Fitting a nanobody to an Hpt domain from Euryhalocaulis

The site on this Hpt domain-containing protein from Euryhalocaulis posed a mixed chemical problem. Its helices offered nonpolar side chains bordered by arginine, lysine and small hydroxyl groups, next to a tail containing proline and glycine. A binder had to cover the greasy surface without burying polar groups unpartnered. Every structure and binding outcome here was predicted from a model of the complex, and none was measured.

Target: MDEDEARRSTEQAIALFRSRFIERCANDAEAVRAWRKGRLSDDQDIISRLHKLAGLAGTFGFPELGREAAGIEDALSDGDEVSDAAWDSFLTRVDDVVSGSEDPVQGNPGE

Starting nanobody: QVQLVESGGGLVRTGGSLRLSCAASGSNSPIILVKWYRQAPGLQREWIATIFLNGDAAYASSVEGRFTGSRENEETVYLYLNNLEPEDTAVYYCEVLIESDFSLYWGQGTQVTVSS

Computed backbone of the complex, before any changes:
């Protein structure tokens, strides 16, 4: 397999699952909103969701979303407060990703 | 449910080789990708490789040319560590993305120690 075929195959694999990643983002945002309103009480579920989103976002072309998720995850895991501004920035970015207002960049499997 | 186990670590001398494995069980679903990380004492966790469903892999520059990932089957992935150096000493972790629930799973890690 030449290098162009391998690169194209990898890009196709990422694209195949990008819509699943975006669907997950939407579900995670819904859970975060419910948790912030006191409708969910499982703090570890929220931390786990943020961890998983942060681990995947760069691969699927959304590195800024990944950085925001990781920052909030780290703060929650340390028992620190997360500002309303940080939550609003994260949730707005998720909404932009879900609506297609933020386009993916080339995926980075390390980010 | 899904059980993730890293194995294959150990003590080797500089220039030696190891084969790490990352095995997921209990899923009944393919691994979409595996991400390998390592964390040395006192340092931040470092991404080192990603192996995709189609067998393609990407590597951090620090390990490219020395480490090779391969997919054994739908539940097991290997990472071959060659030409090891003392700075490769770390706990190595895999994270796997499982297709059925589109979720990452993380194991406890396997220790690699490279002596002079």
């Amino acid at each position: 397999m030449d290098e162009d075929e391998a690169r194209r195959s990898t890009e196709q694999a990422i694209a195949l699952f990008r819509s699943r990643f975006i669907e997950r983002c939407a579900n995670d945002a819904e859970a975060v909103r419910a948790w912030r309103k006191g409708r969910l009480s499982d703090d570890q579920d929220i931390i786990s969701r943020l961890h998983k989103l942060a681990g995947l976002a760069g691969t699927f072309g959304f590195p800024e979303l990944g950085r925001e998720a990781a920052g909030i995850e780290d703060a929650l895991s340390d028992g620190d407060e997360v500002s309303d501004a940080a939550w609003d920035s994260f949730l707005t970015r998720v909404d932009d990703v879900v609506s297609g207002s933020e386009d993916p960049v080339q995926g980075n499997p390390g980010e | 449910q899904v059980q993730l186990v890293e194995s294959g670590g150990g003590l080797v001398r500089t220039g030696g080789s190891l084969r790490l494995s990352c095995a997921a069980s209990g899923s009944n679903s393919p691994i979409i990708l595996v991400k390998w990380y390592r964390q040395a004492p006192g340092l931040q966790r470092e991404w080192i490789a990603t192996i995709f469903l189609n067998g393609d892999a990407a590597y951090a520059s620090s390990v490219e040319g020395r480490f090779t990932g391969s997919r054994e089957n739908e539940e097991t992935v290997y990472l071959y560590l060659n030409n090891l150096e003392p700075e490769d000493t770390a706990v190595y972790y895999c994270e796997v993305l499982i297709e059925s629930d589109f979720s990452l799973y993380w194991g406890q890690g396997t220790q690699v120690t490279v002596s002079s």

Numbering runs sequentially along each chain rather than following an antibody scheme. Each step edited the nanobody's best version so far, called the parent. At the outset, CDR3 lay against target F17, F21, L56 and F60, CDR2 lay near target S9 and T10, and framework W47 met the target's tail at P109 and G110.

1. K35H+L53N+D56S was predicted to bind far worse than the starting design. In CDR1, K35 had hydrogen-bonded to target T59 and the backbone of G55 and P109. In CDR2, L53 had rested against target F17, and D56 had hydrogen-bonded to target T10. The variant could not be placed reliably, so its contacts offered no explanation and no single edit could be blamed.

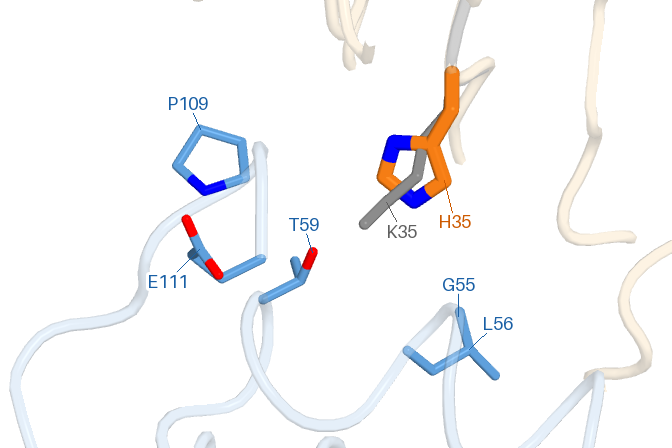
K35H near target G55, T59 and P109, with the variant overlaid on the parent's pose; in the close-ups, old side chains are gray, new ones orange and target residues blue. The close-ups each come from a single predicted structure, whose polar contacts are dashed; the text counts only contacts that most of the models share.

2. D56T+E95D improved predicted binding and became the parent. T56 kept the hydrogen bond to target T10 without aspartate's charge, while the shorter D95 in CDR3 gave up its bond to target H51. Binder W47 and T50 shifted their contacts along the target's tail, toward E111 and G110 respectively. A neutral hydroxyl may have been easier to bury beside T10, although the two edits were not separated.

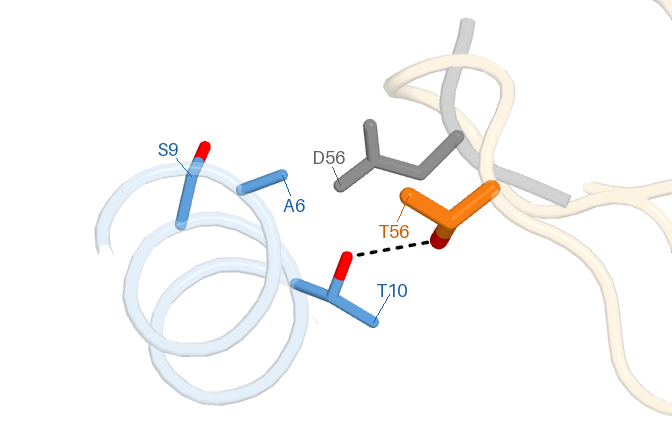
D56T beside target A6, S9 and T10.

3. T56S+L104F underperformed badly in silico and was dropped. S56 leaned against target S9 instead of bonding to T10. In CDR3, L104 had spanned target K52, G55 and L56, whereas F104 kept only L56. The tail contacts gained in step 2 also disappeared, suggesting that this combination seated the binder less well.

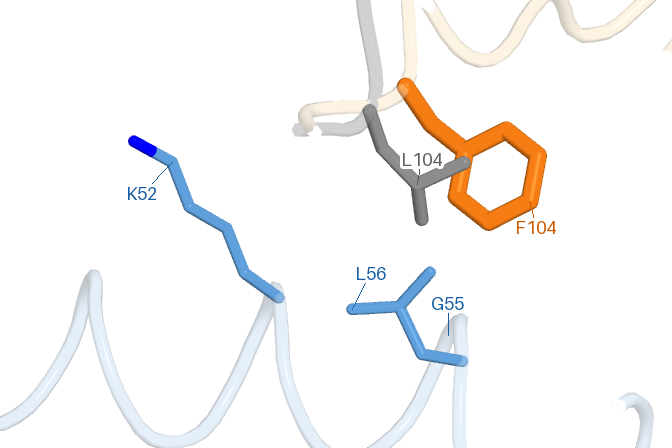
L104F with target K52, G55 and L56.

4. S100G+D101Y+F102W+S103T was expected to hurt greatly, and the parent stayed. This rewrote the tip of CDR3, where F102 had nestled among target F17, R20, F21, R24 and F60, and S103 had hydrogen-bonded to target K52. No dependable pose emerged. Tryptophan may have been too large for that space, but glycine and the other replacements could also have reshaped the loop.

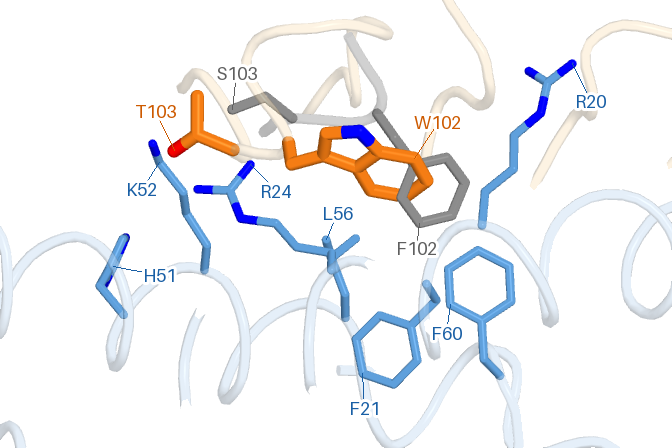
F102W and S103T near target F21, R24, K52 and F60.

5. Predicted binding fell steeply with K35Y+F52Q+S100W+F102E, which was discarded. The parent's K35 had bonded to the backbone of target G55, and its F52 had covered target T10 and I14. The variant's placement was uncertain. Putting a charged glutamate into the largely nonpolar seat of F102 was a plausible cause, though it came with three other substantial changes.

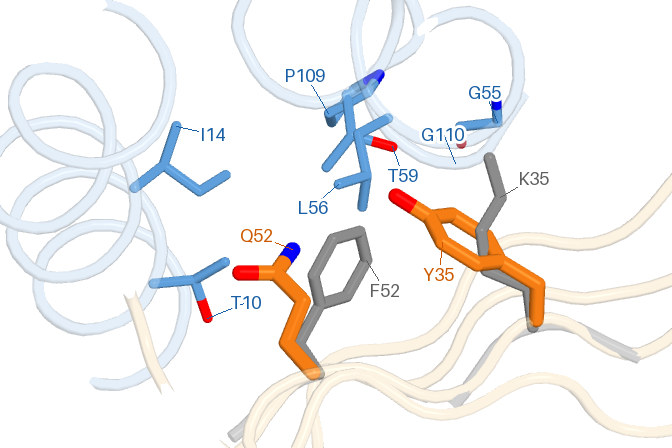
K35Y and F52Q near target T10, I14, G55 and T59, with the variant overlaid on the parent's pose.

6. F52V+S103A+L104F outperformed the parent in silico and replaced it. The smaller V52 in CDR2 met target A13 instead of T10 and I14, and the backbone of binder A57 gained a hydrogen bond to T10. A103 traded a hydrogen bond with target K52 for packing, while binder D101 formed a salt bridge to that lysine. F104 now reached both target L56 and T59. Since L104F had also been part of step 3, its value probably depended on how the rest of the binder sat.

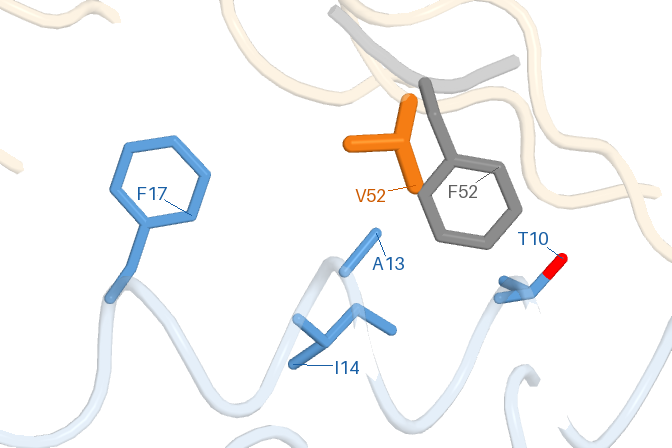
F52V among target T10, A13, I14 and F17, with the old binder overlaid on the new pose.

7. I32L+Y59D left predicted binding essentially unchanged, so the parent was retained. In CDR1, leucine lay against target F17 as isoleucine had, consistent with a surface that accepted either aliphatic shape. In CDR2, Y59 had only grazed target R7, and D59 came near the like charge of target E3 without an evident net penalty.

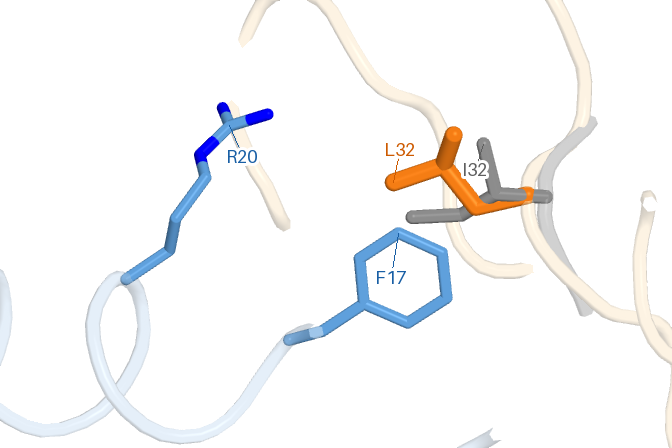
I32L beside target F17 and R20.

8. I32Y+T56S+E99W+F102V was predicted to be severely damaging and was rejected. Large aromatics replaced I32, next to target F17, and E99, whose backbone had bonded to target R20. Valine replaced the ring that had reached target F17, R20, F21, L56 and F60. Crowding the rim while underfilling the center could account for the loss, but there was no trustworthy pose to confirm it.

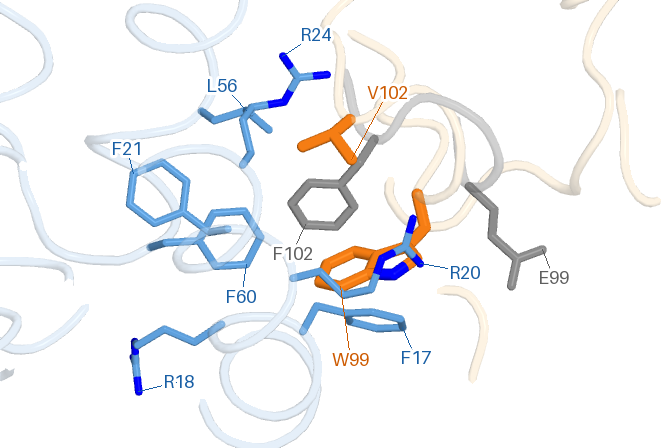
F102V and E99W near target F17, R20, F21 and F60, with the variant overlaid on the parent's pose.

9. V34A+T56S+A103S+F104L was predicted to be tolerated, with no clear gain, and the parent stood. Binder position 34 made no lasting target contact in either form. S56 hydrogen-bonded to target T10, S103 recovered its bond to target K52, and L104 again spanned target K52, G55 and L56. Binder D101 lost its bonds to target R24 and K52, so the gains and losses may have balanced.

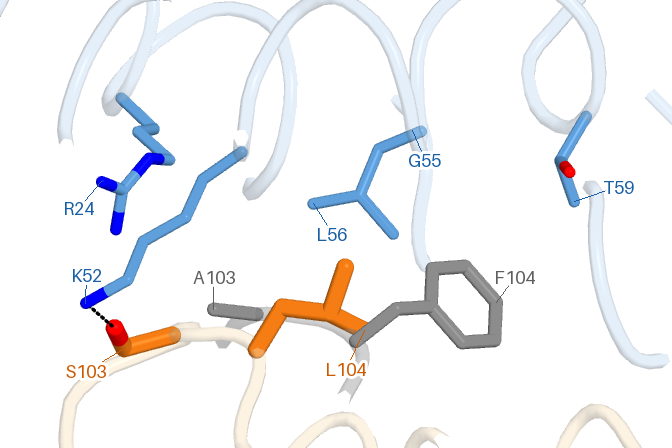
F104L and A103S with target K52, G55, L56 and T59.

10. K35H alone was predicted to be advantageous and was carried forward. Histidine kept the hydrogen bond to target T59 and, in place of lysine's bond to the backbone of target E111, settled against P109 and G110. Framework Y37 and W47 added contacts with target G110 and N108. A compact ring probably supported the tail better than a flexible, charged chain. The same edit had appeared in step 1, which showed how little a combined result could say about one member.

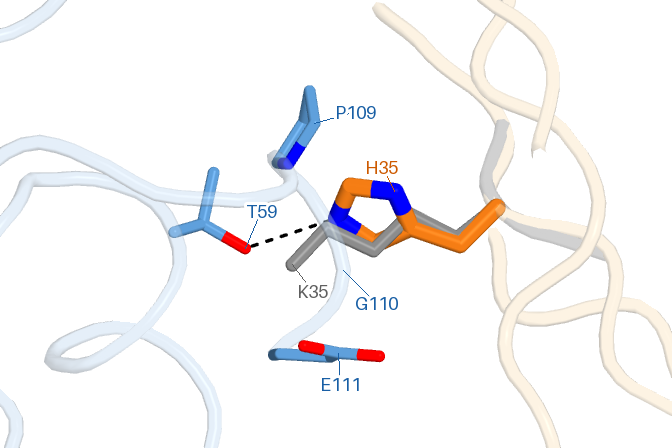
K35H between target T59 and the P109 to E111 segment.

11. I32L+H35K+E99A reduced predicted binding, and the parent was kept. L32 still met target F17, and A99 preserved the backbone bond to target R20. K35 held target T59 and G110 but let go of P109, while binder W47 lost target E111. Read alongside step 10, this pointed to the return of lysine as the likely cost.

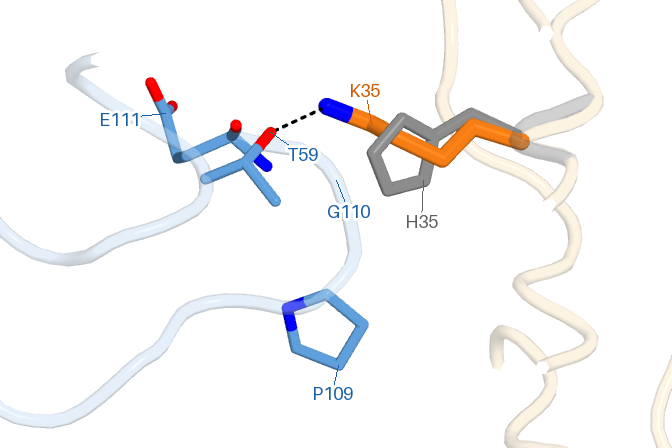
H35K with target T59, P109, G110 and E111.

12. I32L+A103T+F104L was predicted to bind worse and was set aside. L32 and T103 maintained the contacts with target F17 and K52. However, L104 only brushed target G55 and L56, where phenylalanine had covered both along with T59, and binder L97 lost target F60. Leucine had fitted well in step 9, so the branched threonine next door or the changed parent may have left it poorly seated.

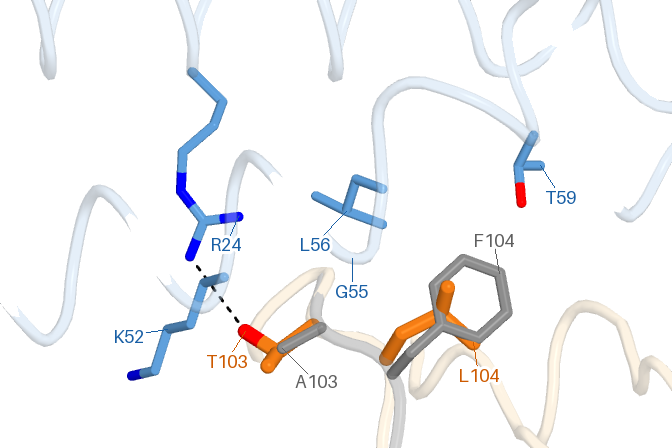
F104L and A103T near target K52, G55, L56 and T59.

13. With L97F+E99M+F102T, predicted binding dropped sharply, and the parent remained. These CDR3 edits enlarged a residue touching target F60, changed the side chain near target R20, and exchanged the F102 ring for a small polar group. The complex could not be modeled with confidence. Like the other replacements of F102, this one suggested that the ring mattered, without isolating it.

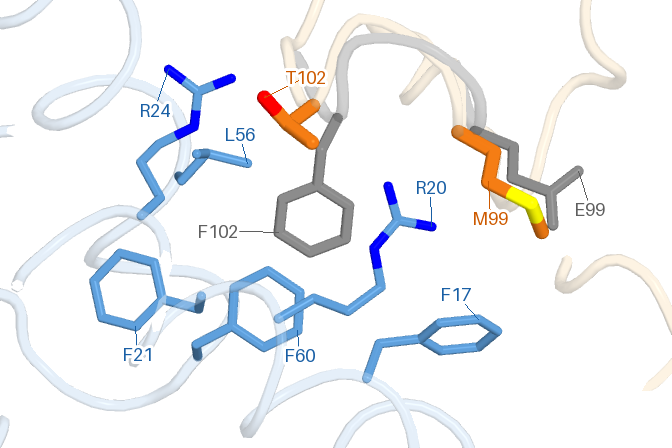
F102T and E99M near target F17, R20, F21 and F60, with the variant overlaid on the parent's pose.

14. L33M+L53N+T56S+A57G was expected to help and became the parent. In CDR1, the longer, flexible M33 lay against target I14 and T59, which leucine had hardly reached. In CDR2, S56 hydrogen-bonded to target S9 and pressed against T10, G57 kept the backbone bond to T10, and N53 only skimmed target F17. Better filling by methionine and a closer fit by serine were both plausible contributors. With this step, all the residues introduced in step 1 were present in an otherwise changed binder, a sign that context mattered.

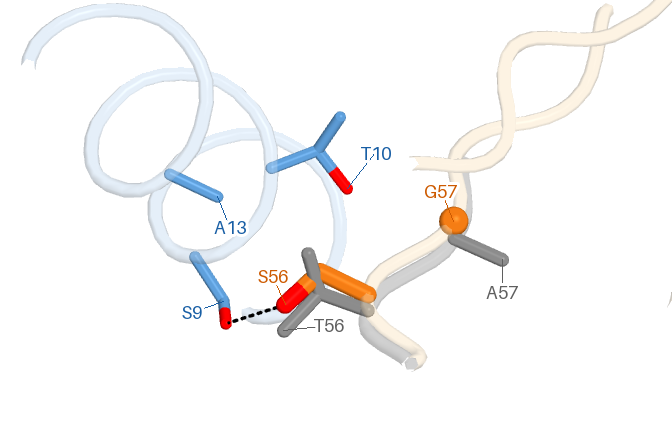
T56S and A57G beside target S9, T10 and A13.

15. H35K+A58R underperformed in silico and was not kept. Lysine again lost target P109, and binder Y37 lost its packing against target G110. In CDR2, A58 had fitted against target R7 and T10. R58 reached target P109 but brought its positive charge close to R7, and the backbone bond from binder Y59 to R7 vanished. Charge repulsion may have added to the cost of removing histidine.

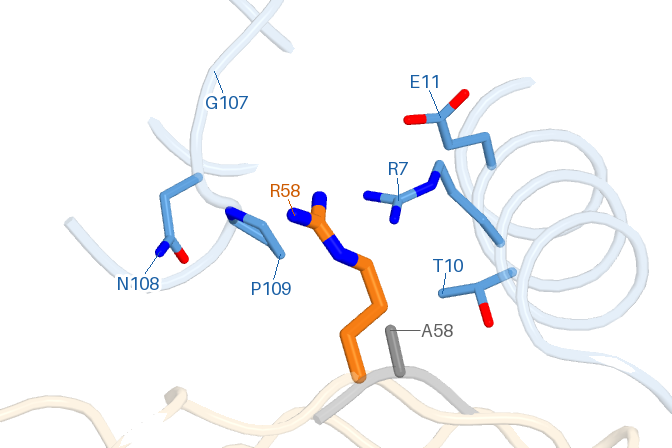
A58R near target R7, T10 and P109.

16. N54W+Y59R+A103S was expected to hurt, leaving the parent in place. W54 found no stable partner on the target, and S103 touched target K52 much as alanine had. R59 made a salt bridge with target E3, but the backbone bond to target R7 was lost, along with the packing of binder A58 against R7 and S56 against T10. The new ion pair apparently did not make up for a looser CDR2.

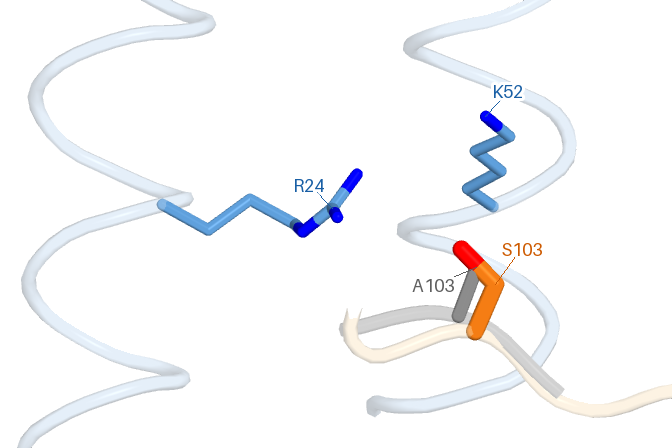
A103S with target R24 and K52.

17. G57A+E99A made no appreciable difference to predicted binding, and the parent was retained. Both positions kept their hydrogen bonds, 57 to target T10 and 99 to target R20. These bonds came from the binder's backbone, which probably explained why alanine served equally well. The result also supported H35K as the costly edit in step 11.

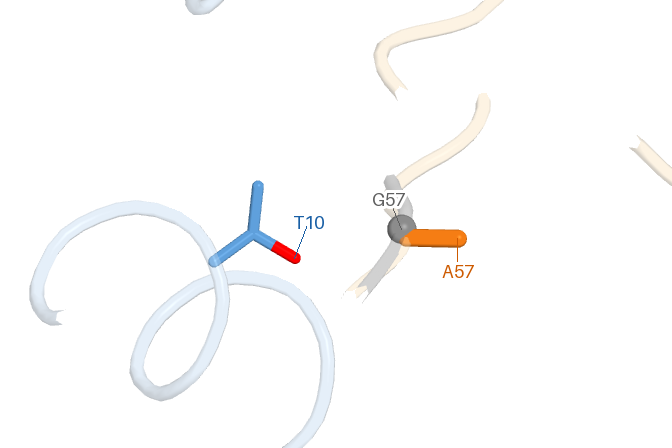
G57A beside target T10.

18. F104G alone was predicted to bind far worse and was rejected. Phenylalanine had covered target L56 and T59, whereas glycine made only glancing contact with L56. This single edit showed how heavily the prediction depended on a side chain here, probably to bury nonpolar surface and perhaps also to restrain CDR3.

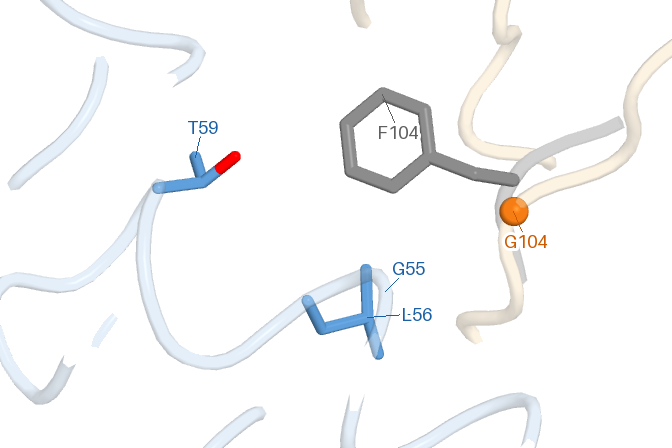
F104G with target G55, L56 and T59.

The best design was the parent made in step 14, which was predicted to bind far better than the start and had a confidently modeled interface. Its net edits were L33M+K35H+F52V+L53N+D56S+A57G+E95D+S103A+L104F.

Final nanobody: QVQLVESGGGLVRTGGSLRLSCAASGSNSPIIMVHWYRQAPGLQREWIATIVNNGSGAYASSVEGRFTGSRENEETVYLYLNNLEPEDTAVYYCDVLIESDFAFYWGQGTQVTVSS

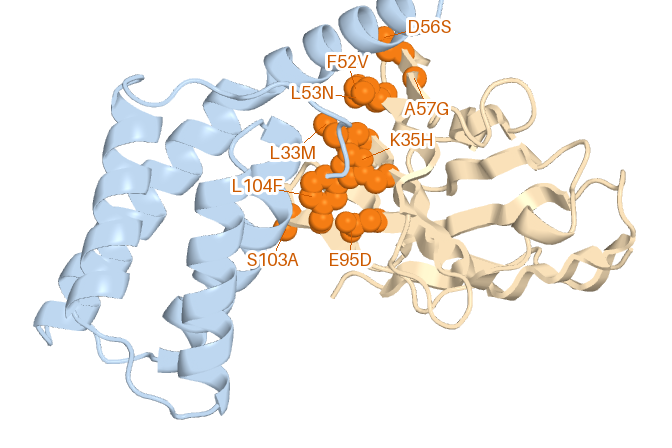
The whole final complex, with the target pale blue, the binder pale orange and the side chains that differ from the start shown as orange spheres.

For this target, the predictions favored a nonpolar core supplied by CDR3. Binder F102 sat among target F17, R20, F21, L56 and F60, and every variant replacing it fared far worse, though always with other edits. Position 104 needed a substantial hydrophobic side chain over target L56, with phenylalanine in the best design and leucine workable in some settings. Aliphatic residues at binder 32 and 33 extended this core to target F17, I14 and T59.

Around the core, the predictions favored histidine over lysine at binder 35, bonding to target T59 and holding the tail with Y37 and W47. The best CDR2 carried small, neutral side chains at 52 and 56 to 58, close to the helix running from target R7 to A13. Binder positions 57 and 99 bonded through their backbones and accepted alanine. The changes to avoid were stripping the side chain from 104 and, on less direct evidence, replacing F102, placing a positive charge beside target R7, or trading the close fit of CDR2 for a peripheral salt bridge.